# Side-chain swaps in a nanobody against a Pedobacter DUF2004 protein

The target, a DUF2004 domain-containing protein from Pedobacter, possibly one domain of it: MKLQYFGDLDQNALNDYYSIDIEIDGHQIGIDLNFQDTSIAEDRLLKVNAVLEKLPAFIGKLRGFIQEDFKNGTEVQEFLDFHLEEVAEEELAPLLSKADQSLKKDEQLLSVLSLRRIGFYPDEDDSFTVSDFETDPGISQYILVVNTTIDQELHYVTMES

The starting nanobody (VHH): QVQLQESGGGLVQAGGSLRLSCAASGRTRGIKIMGWFRKAPGKEREFVAAIHLLLDKLYYADSVKGRFAFSRDNAKNTVYLQMNSLKPEDTAVYYCVAEVVTSRDGLFASGLVYWGQGTQVTVSS

Computed backbone of the complex, before any changes:
Amino acid sequence: MKLQYFGDLDQNALNDYYSIDIEIDGHQIGIDLNFQDTSIAEDRLLKVNAVLEKLPAFIGKLRGFIQEDFKNGTEVQEFLDFHLEEVAEEELAPLLSKADQSLKKDEQLLSVLSLRRIGFYPDEDDSFTVSDFETDPGISQYILVVNTTIDQELHYVTMES
Amino acid sequence: QVQLQESGGGLVQAGGSLRLSCAASGRTRGIKIMGWFRKAPGKEREFVAAIHLLLDKLYYADSVKGRFAFSRDNAKNTVYLQMNSLKPEDTAVYYCVAEVVTSRDGLFASGLVYWGQGTQVTVSS
């Protein structure tokens, strides 16, 4: 089966791990595939490819889930508060300077988070994709992670280390 | 930023029951995982039970499965460990533990884990 970016994969002779780096809108994003076994049902690979073929739209969905949690949930706000309280101001300032300065600090930080990785776990229904949003390399070991289902719906978002 | 207060420990005869409680205070909205560890004299601290609060998923050490039951009361920011069919081997200091950041390396594997002071459980034969 042909997968966008990955080329032809034999669904009956899988490696346990595949990865590639791509560039979208000037930013490097890592994409990885994680398989539990050497074979998988074809329809699960079709679901992976449905995401890959429309990756910019999927990234838009991820950012929408983050915004919804920021408005109506708790996890994104906890991530933002943690960084504003625990990371030295001089380390955050260069990152925040890229944001609209009329925004509050938490909104500034939210606006400059970058997507670094989309991990696929095609054997899982609930956490079919796991997407990592980061501040900047070397500023924080803590990331904002969005877990999405096989149907591209939010499972949960939370801070991870 | 998170403080944990255990209660409910004590002395009990083998075959008996105890119920441990752990009340969380401080920045409790950030807590993702709560659980229990125990430390017996001369042994390493060992995992007992936990709940992943976002997923509402329970985990038990094999040594306590079927005997211990974990529950919670979100309104009180409190978790409970019901310990039944207690054995002398369950004698330990039991620690409540909370993790505010999940980790891909497993439960309580992040750098942001908070511990209670512990409550003694002693099971006599």

The site combines an acidic helical face (Glu75 to Glu86), a strand running from His155 to Glu160 and ending in the terminal Ser161, and nearby Arg117, Asp132, Gln141 and Tyr142. The binder's CDR1 faces the helix, CDR2 lies against His155 and Tyr156, and CDR3 runs along the end of the strand. All structures and binding outcomes here are computed, not measured. Numbering is sequential along each chain, with no antibody scheme. Every swap is in the binder, and each mutant is compared with the reference, the best design up to that point.

1. The predicted affinity of Gly30Met/Val101Leu comes out behind the starting design. In CDR3, Val101 nestles against the target's Tyr142, Met159, Glu160 and Ser161, while Gly30 in CDR1 only grazes Glu78. The mutant cannot be placed reliably, so its contacts are unknown. Leucine may fit the valine's niche poorly, though the methionine could also be responsible.

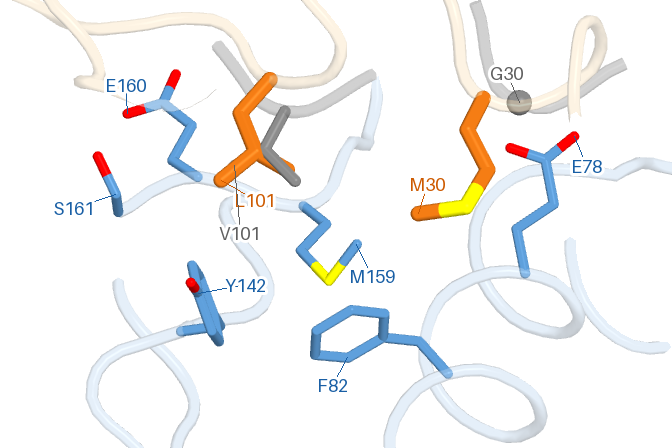
Val101Leu and Gly30Met near Glu78, Tyr142 and Met159, with old side chains gray, new ones orange and target residues blue. Throughout, dashed lines are the polar contacts of just the one model drawn; a bond that most other predictions lack is treated as absent in the text.

2. With Lys32Arg/Leu55Glu/Leu112Val, predicted binding is greatly diminished. Lys32 forms a salt bridge with the target's Glu75, Leu55 rests on His155 and Tyr156, and Leu112 lies against Phe82 and Tyr142. No dependable complex emerges. Putting a charge against one aromatic patch and shortening the side chain at another could both be costly.

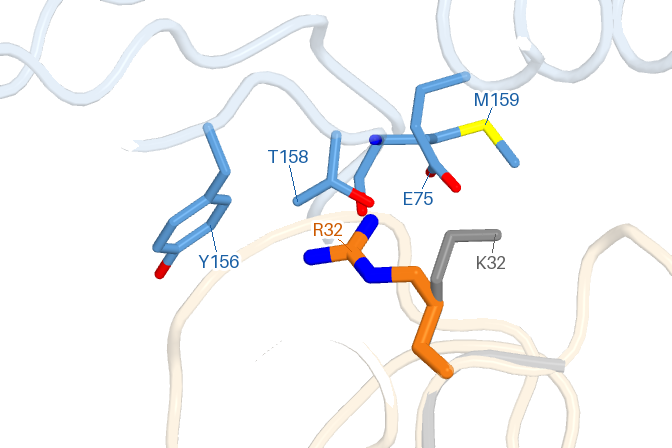
Lys32Arg, laid onto the earlier design's pose, near Glu75, Tyr156 and Thr158.

3. Thr102Asp/Arg104Tyr yields a binder predicted to grip far less firmly. Thr102 pairs its backbone with the target's Met159 and Ser161, and Arg104 bridges to Asp132 and Glu160 despite the like charge of Arg117 nearby. The mutant's placement is uncertain, but removing a positive charge and adding a negative one beside these carboxylates probably hurts.

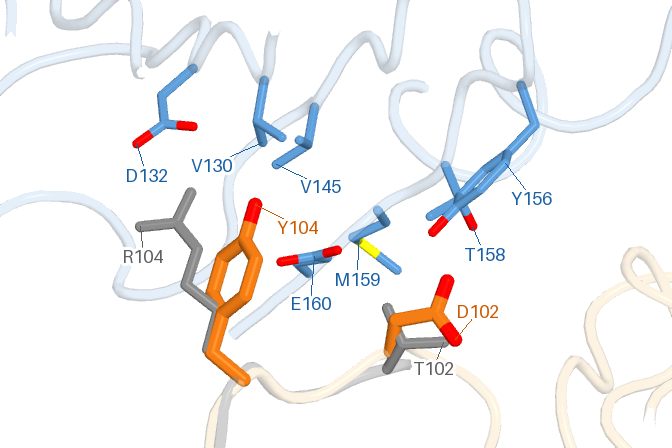
Arg104Tyr and Thr102Asp, laid onto the earlier design's pose, near Asp132, Met159 and Glu160.

4. The binder carrying Gly30Ser/Leu54Ile/Val101Phe shows a predicted loss of affinity. Leu54 in CDR2 fits against the target's Glu75, Tyr156 and Thr158, and isoleucine moves its branch toward the backbone. Phenylalanine may crowd Tyr142 and Met159, which valine already reaches. Without a trustworthy model, neither effect can be separated from that of the serine.

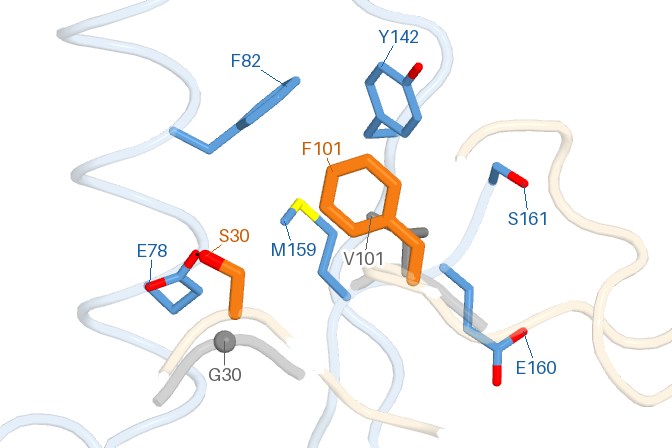
Val101Phe and Gly30Ser near Glu78, Phe82, Tyr142 and Met159.

5. Met34Val/Leu55Ile/Gly111Glu improves predicted affinity. Ile55 keeps the leucine's contacts with the target's His155 and Tyr156, and position 34 in CDR1 stays out of the interface. Glu111 in CDR3 makes a hydrogen bond to Gln141 where glycine had no lasting contact, and the binder's Thr102 now leans on Thr158. The new bond is a plausible contributor, though no swap is tested alone. All three are carried into the new reference.

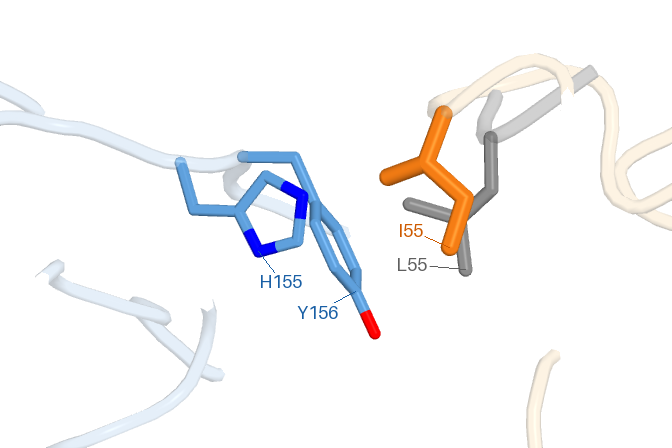
Leu55Ile beside His155 and Tyr156.

6. With Leu54Arg/Ser110Asn, engagement with the target likely fades sharply. Ser110 in CDR3 only brushes the target's Ser161, so the loss of Leu54's snug fit against Glu75, Tyr156 and Thr158 is the likelier cause. Arginine might suit Glu75 in charge while fitting badly in shape, but the pose is too uncertain to tell.

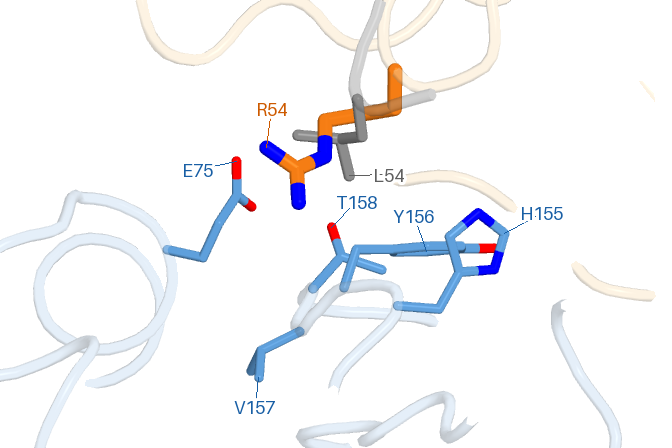
Leu54Arg near Glu75, Tyr156 and Thr158.

7. The predicted affinity of Ser110Gly/Glu111Tyr comes out about even with the reference. Gly110 skims the target's Ser161 as the serine did, and Tyr111 rests against Gln141 in place of the hydrogen bond. The binder's Thr102 loses its contact with Thr158 and its backbone bond to Met159, and Leu112 leaves Tyr142. The ring may compensate, which suggests glutamate is not essential at 111. The reference stays.

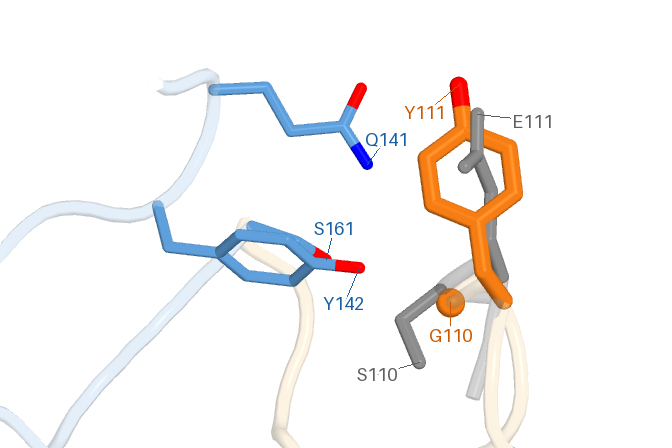
Glu111Tyr and Ser110Gly near Gln141, Tyr142 and Ser161.

8. With Gly30Ser/Thr102Ala/Arg104Lys, modelled binding is much diminished, and no convincing pose is found. In the reference, Thr102 touches the target's Thr158 and hydrogen-bonds to Glu160, and alanine offers little for either role. Lysine keeps the charge at 104 but lacks the broad guanidinium group that spans Asp132 and Glu160. Charge alone may be insufficient, although the other swaps cloud that reading.

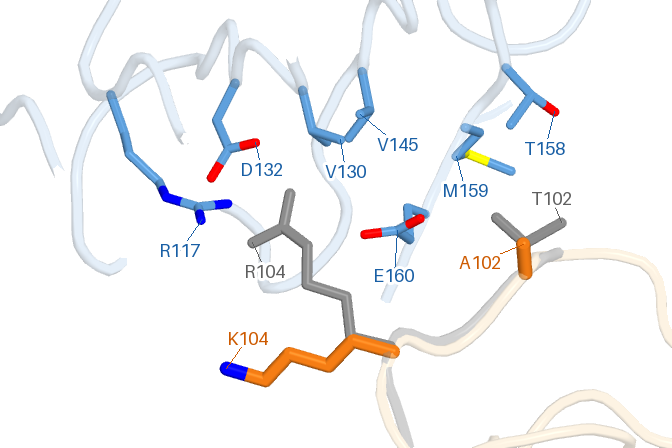
Thr102Ala and Arg104Lys, laid onto the earlier design's pose, near Asp132, Thr158 and Glu160.

9. His52Leu/Ile55His gives a binder expected to hold the target far less firmly. In CDR2, His52 lies against the target's Tyr156, whereas Leu52 makes no persistent contact. His55 keeps Tyr156 but loses His155. The binder's Leu54 also slips off Glu75, and Thr102 off Thr158, so the loop's hold on the strand seems to loosen as a whole.

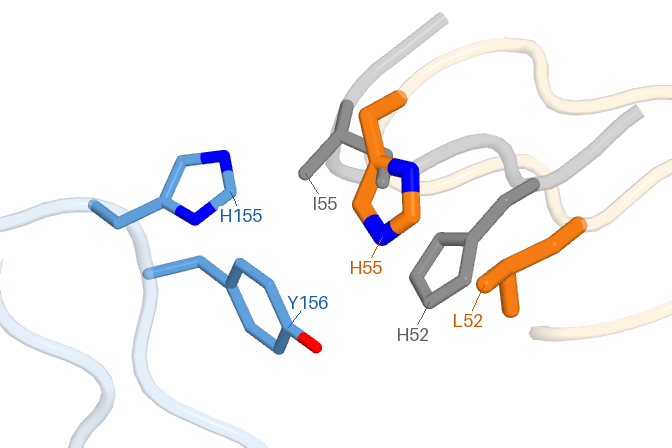
Ile55His and His52Leu beside His155 and Tyr156.

10. Against the reference, Lys32Arg/Ser103Gly shows a large predicted loss of affinity. Lys32 here bridges both Glu75 and Glu78 of the target, while Ser103 in CDR3 is marginal to Glu160 and Ser161. The mutant has no reliable pose. Arginine at 32 has now appeared in two steep losses, hinting that the slimmer lysine fits better, but glycine could also make CDR3 too flexible.

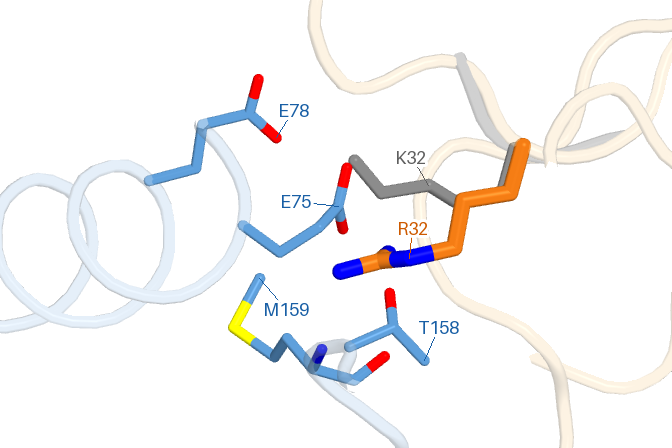
Lys32Arg, laid onto the earlier design's pose, near Glu75 and Glu78.

11. Leu54Phe/Thr102Asn/Leu112Tyr greatly weakens predicted affinity. Aromatic rings replace the leucines that meet the target's Tyr156 and Tyr142, and may be too bulky. Asparagine keeps position 102 polar but gives up the β-branching that favors an extended backbone beside Met159 and Ser161. The modelled complex is too doubtful to apportion the loss.

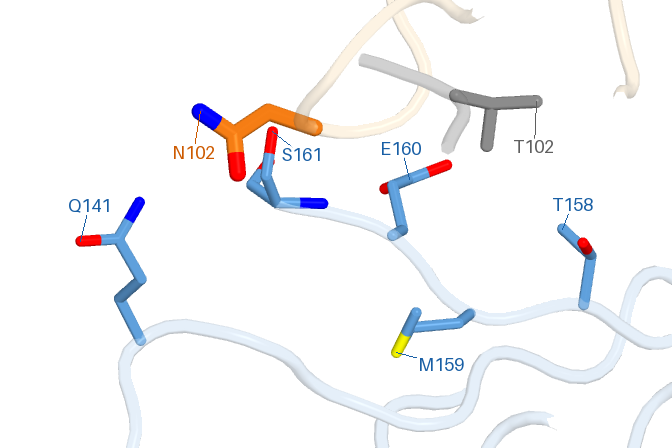
Thr102Asn, laid onto the earlier design's pose, near Thr158, Met159, Glu160 and Ser161.

12. The Arg29Asn/Arg104Asn mutant's engagement likely falls away steeply. Arg29 in CDR1 makes only glancing contact with the target's Glu78, whereas Arg104 holds Asp132 and Glu160. No clear binding mode remains. Short, neutral asparagine cannot make those salt bridges, and shedding two positive charges probably reduces attraction to this acidic surface.

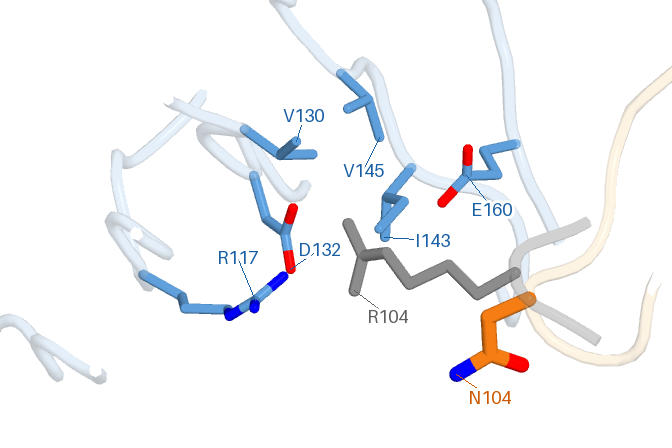
Arg104Asn, laid onto the earlier design's pose, near Arg117, Asp132 and Glu160.

13. In predicted affinity, His52Arg/Thr102Ile comes out ahead. Arg52 hydrogen-bonds to the target's Tyr156, which histidine simply lay against. Ile102 keeps the backbone bonds to Met159 and Ser161, loses the contact with Thr158, and presses against Glu160 instead of hydrogen-bonding to it. This suggests that threonine's branched shape matters more than its hydroxyl. In CDR1, Arg27 gains a salt bridge to Glu78, and Arg29 to Glu78 and Asp81. Lys32, Leu54 and Ile55 give up close contact with Glu75, Thr158 and His155, respectively. Both swaps enter the reference and share the credit.

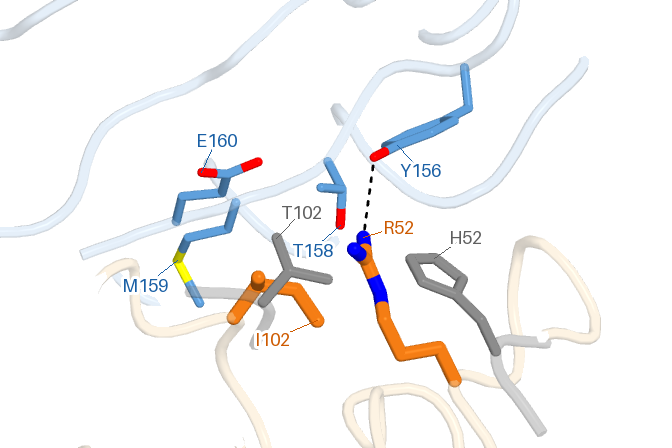
Thr102Ile and His52Arg near Tyr156, Met159 and Glu160.

14. With Leu58Thr/Val100Leu, predicted binding is enhanced. Position 58 in CDR2 has no regular contact with the target before or after, and position 100 in CDR3 just grazes Met159 with either side chain. The contacts do not explain the gain, which might come from better support of the loops. Both swaps are kept in the new reference.

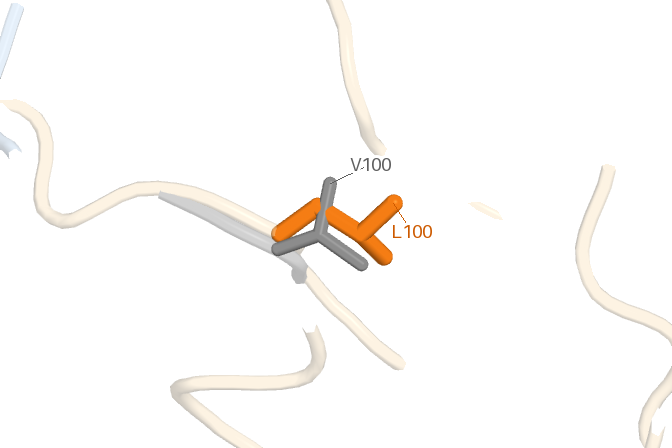
Val100Leu, with no target residue close enough to be drawn.

15. Arg52Ile/Leu54Glu produces a binder whose computed grip is far weaker. Ile52 loses the hydrogen bond to the target's Tyr156. Glu54 still lies against Glu75 and Tyr156, but now sets one carboxylate beside another, which is presumably repulsive. The binder's Lys32 and Ile55 regain contact with Glu75 and His155, while Arg29 loses a salt bridge to Glu85.

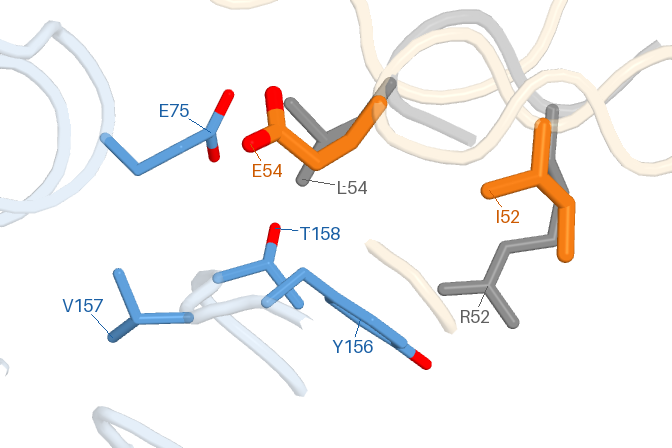
Leu54Glu and Arg52Ile near Glu75, Tyr156 and Thr158.

16. The binder carrying Ile102Arg/Ser110Phe shows a large loss of predicted affinity. Arg102 gains a salt bridge to the target's Glu160 and keeps the backbone bond to Ser161, but loses the one to Met159. Phe110 spreads over Gln141, Tyr142 and Ser161. In CDR1, Lys32 picks up Glu78 while Arg27 lets go of Glu78 and Phe82. The added CDR3 contacts may come at the price of seating the whole binder less well.

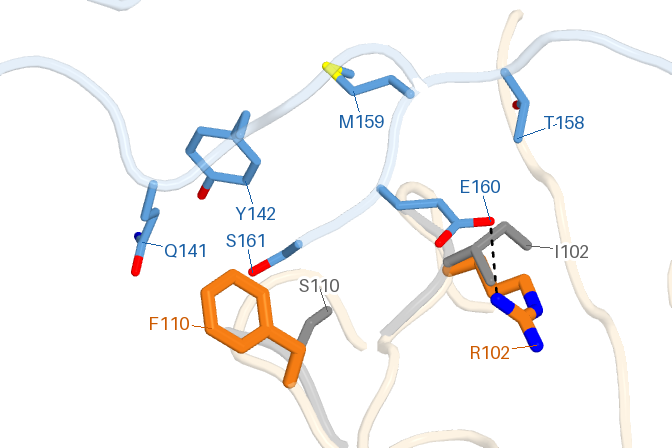
Ile102Arg and Ser110Phe near Gln141, Tyr142, Glu160 and Ser161.

17. Arg52Asn/Val101Ile weakens predicted affinity. Asn52 no longer reaches the target's Tyr156, while Ile101 touches the same residues as valine. The binder's Lys32, Leu54 and Ile55 gain Glu78, Thr158 and His155, respectively, but Arg27 and Arg29 both lose Glu78, and Arg27 leaves Phe82. This largely undoes the rearrangement in mutant 13, suggesting that Arg52 helps set that pose, though the extra bulk at 101 may contribute.

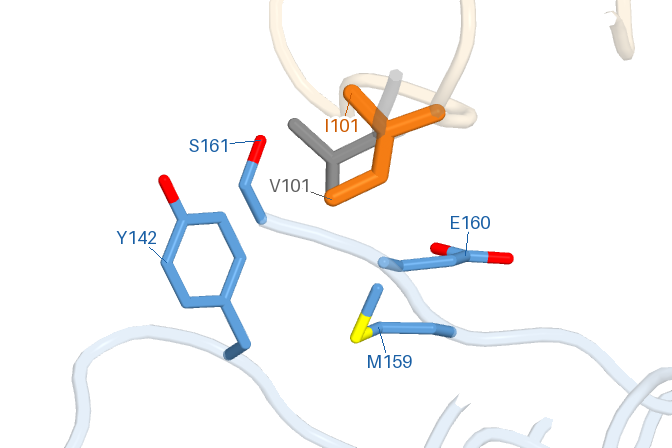
Val101Ile near Tyr142, Met159, Glu160 and Ser161.

18. With Arg27Tyr/Arg104Tyr, engagement likely drops a long way. Arg27 bridges the target's Glu78, Glu85 and Glu86 and lies across Phe82. Arg104 bridges Asp132 and Glu160 and makes a backbone bond to Ser161. The mutant cannot be positioned with confidence, probably because neutral tyrosines remove charged anchors from both the helix and the strands.

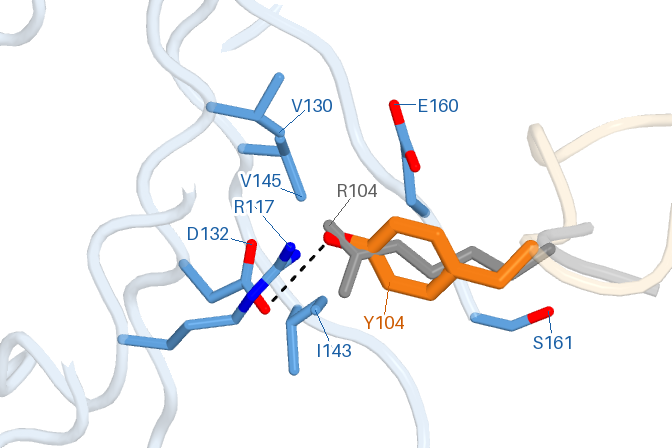
Arg104Tyr near Arg117, Asp132, Glu160 and Ser161.

The best design is mutant 14, which carries Met34Val/His52Arg/Leu55Ile/Leu58Thr/Val100Leu/Thr102Ile/Gly111Glu. It is predicted to bind far better than the start, with a confidently modelled interface.

Its sequence: QVQLQESGGGLVQAGGSLRLSCAASGRTRGIKIVGWFRKAPGKEREFVAAIRLLIDKTYYADSVKGRFAFSRDNAKNTVYLQMNSLKPEDTAVYYCVAELVISRDGLFASELVYWGQGTQVTVSS

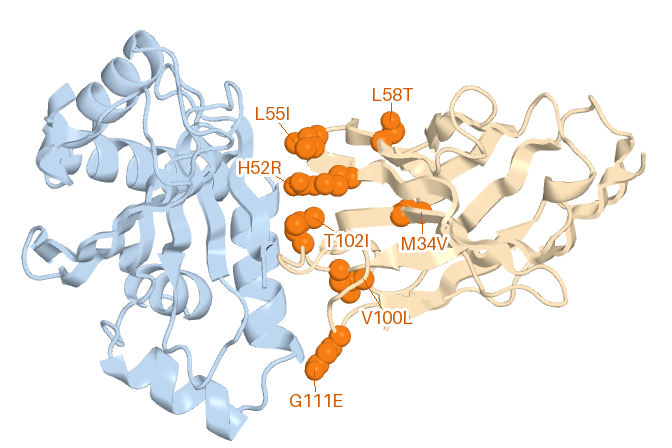
The final complex, with the target pale blue, the binder pale orange and side chains that differ from the start as orange spheres.

The predictions favor a binder that meets this target's acidic surface with positive charge. Arg27, Arg29 and Lys32 cover the target's helical Glu75, Glu78, Glu85 and Glu86, with the binder's Gln1 adding a hydrogen bond to Glu86. Arg104 holds Asp132 and Glu160, and every mutant replacing it, even with lysine, fares far worse.

Along the target's last strand, the predictions favor a β-branched residue at binder position 102, whose backbone pairs with Met159 and Ser161, next to a compact valine at 101. Around the target's Tyr156, they favor a long hydrogen-bond donor at 52 and medium aliphatic side chains at 54 and 55. Leu112 covers Phe82 and Tyr142. Position 111 appears more permissive, and its bond to Gln141 is not among the final contacts.

Since swaps always come in groups, the cautions are inferences. The predictions disfavor acidic residues at 54, 55 or 102, larger side chains at 54 or 101, arginine at 32, and trading the anchoring arginines for neutral residues. Added positive charge is not enough by itself, as mutants with arginine at 54 or 102 also fall far behind.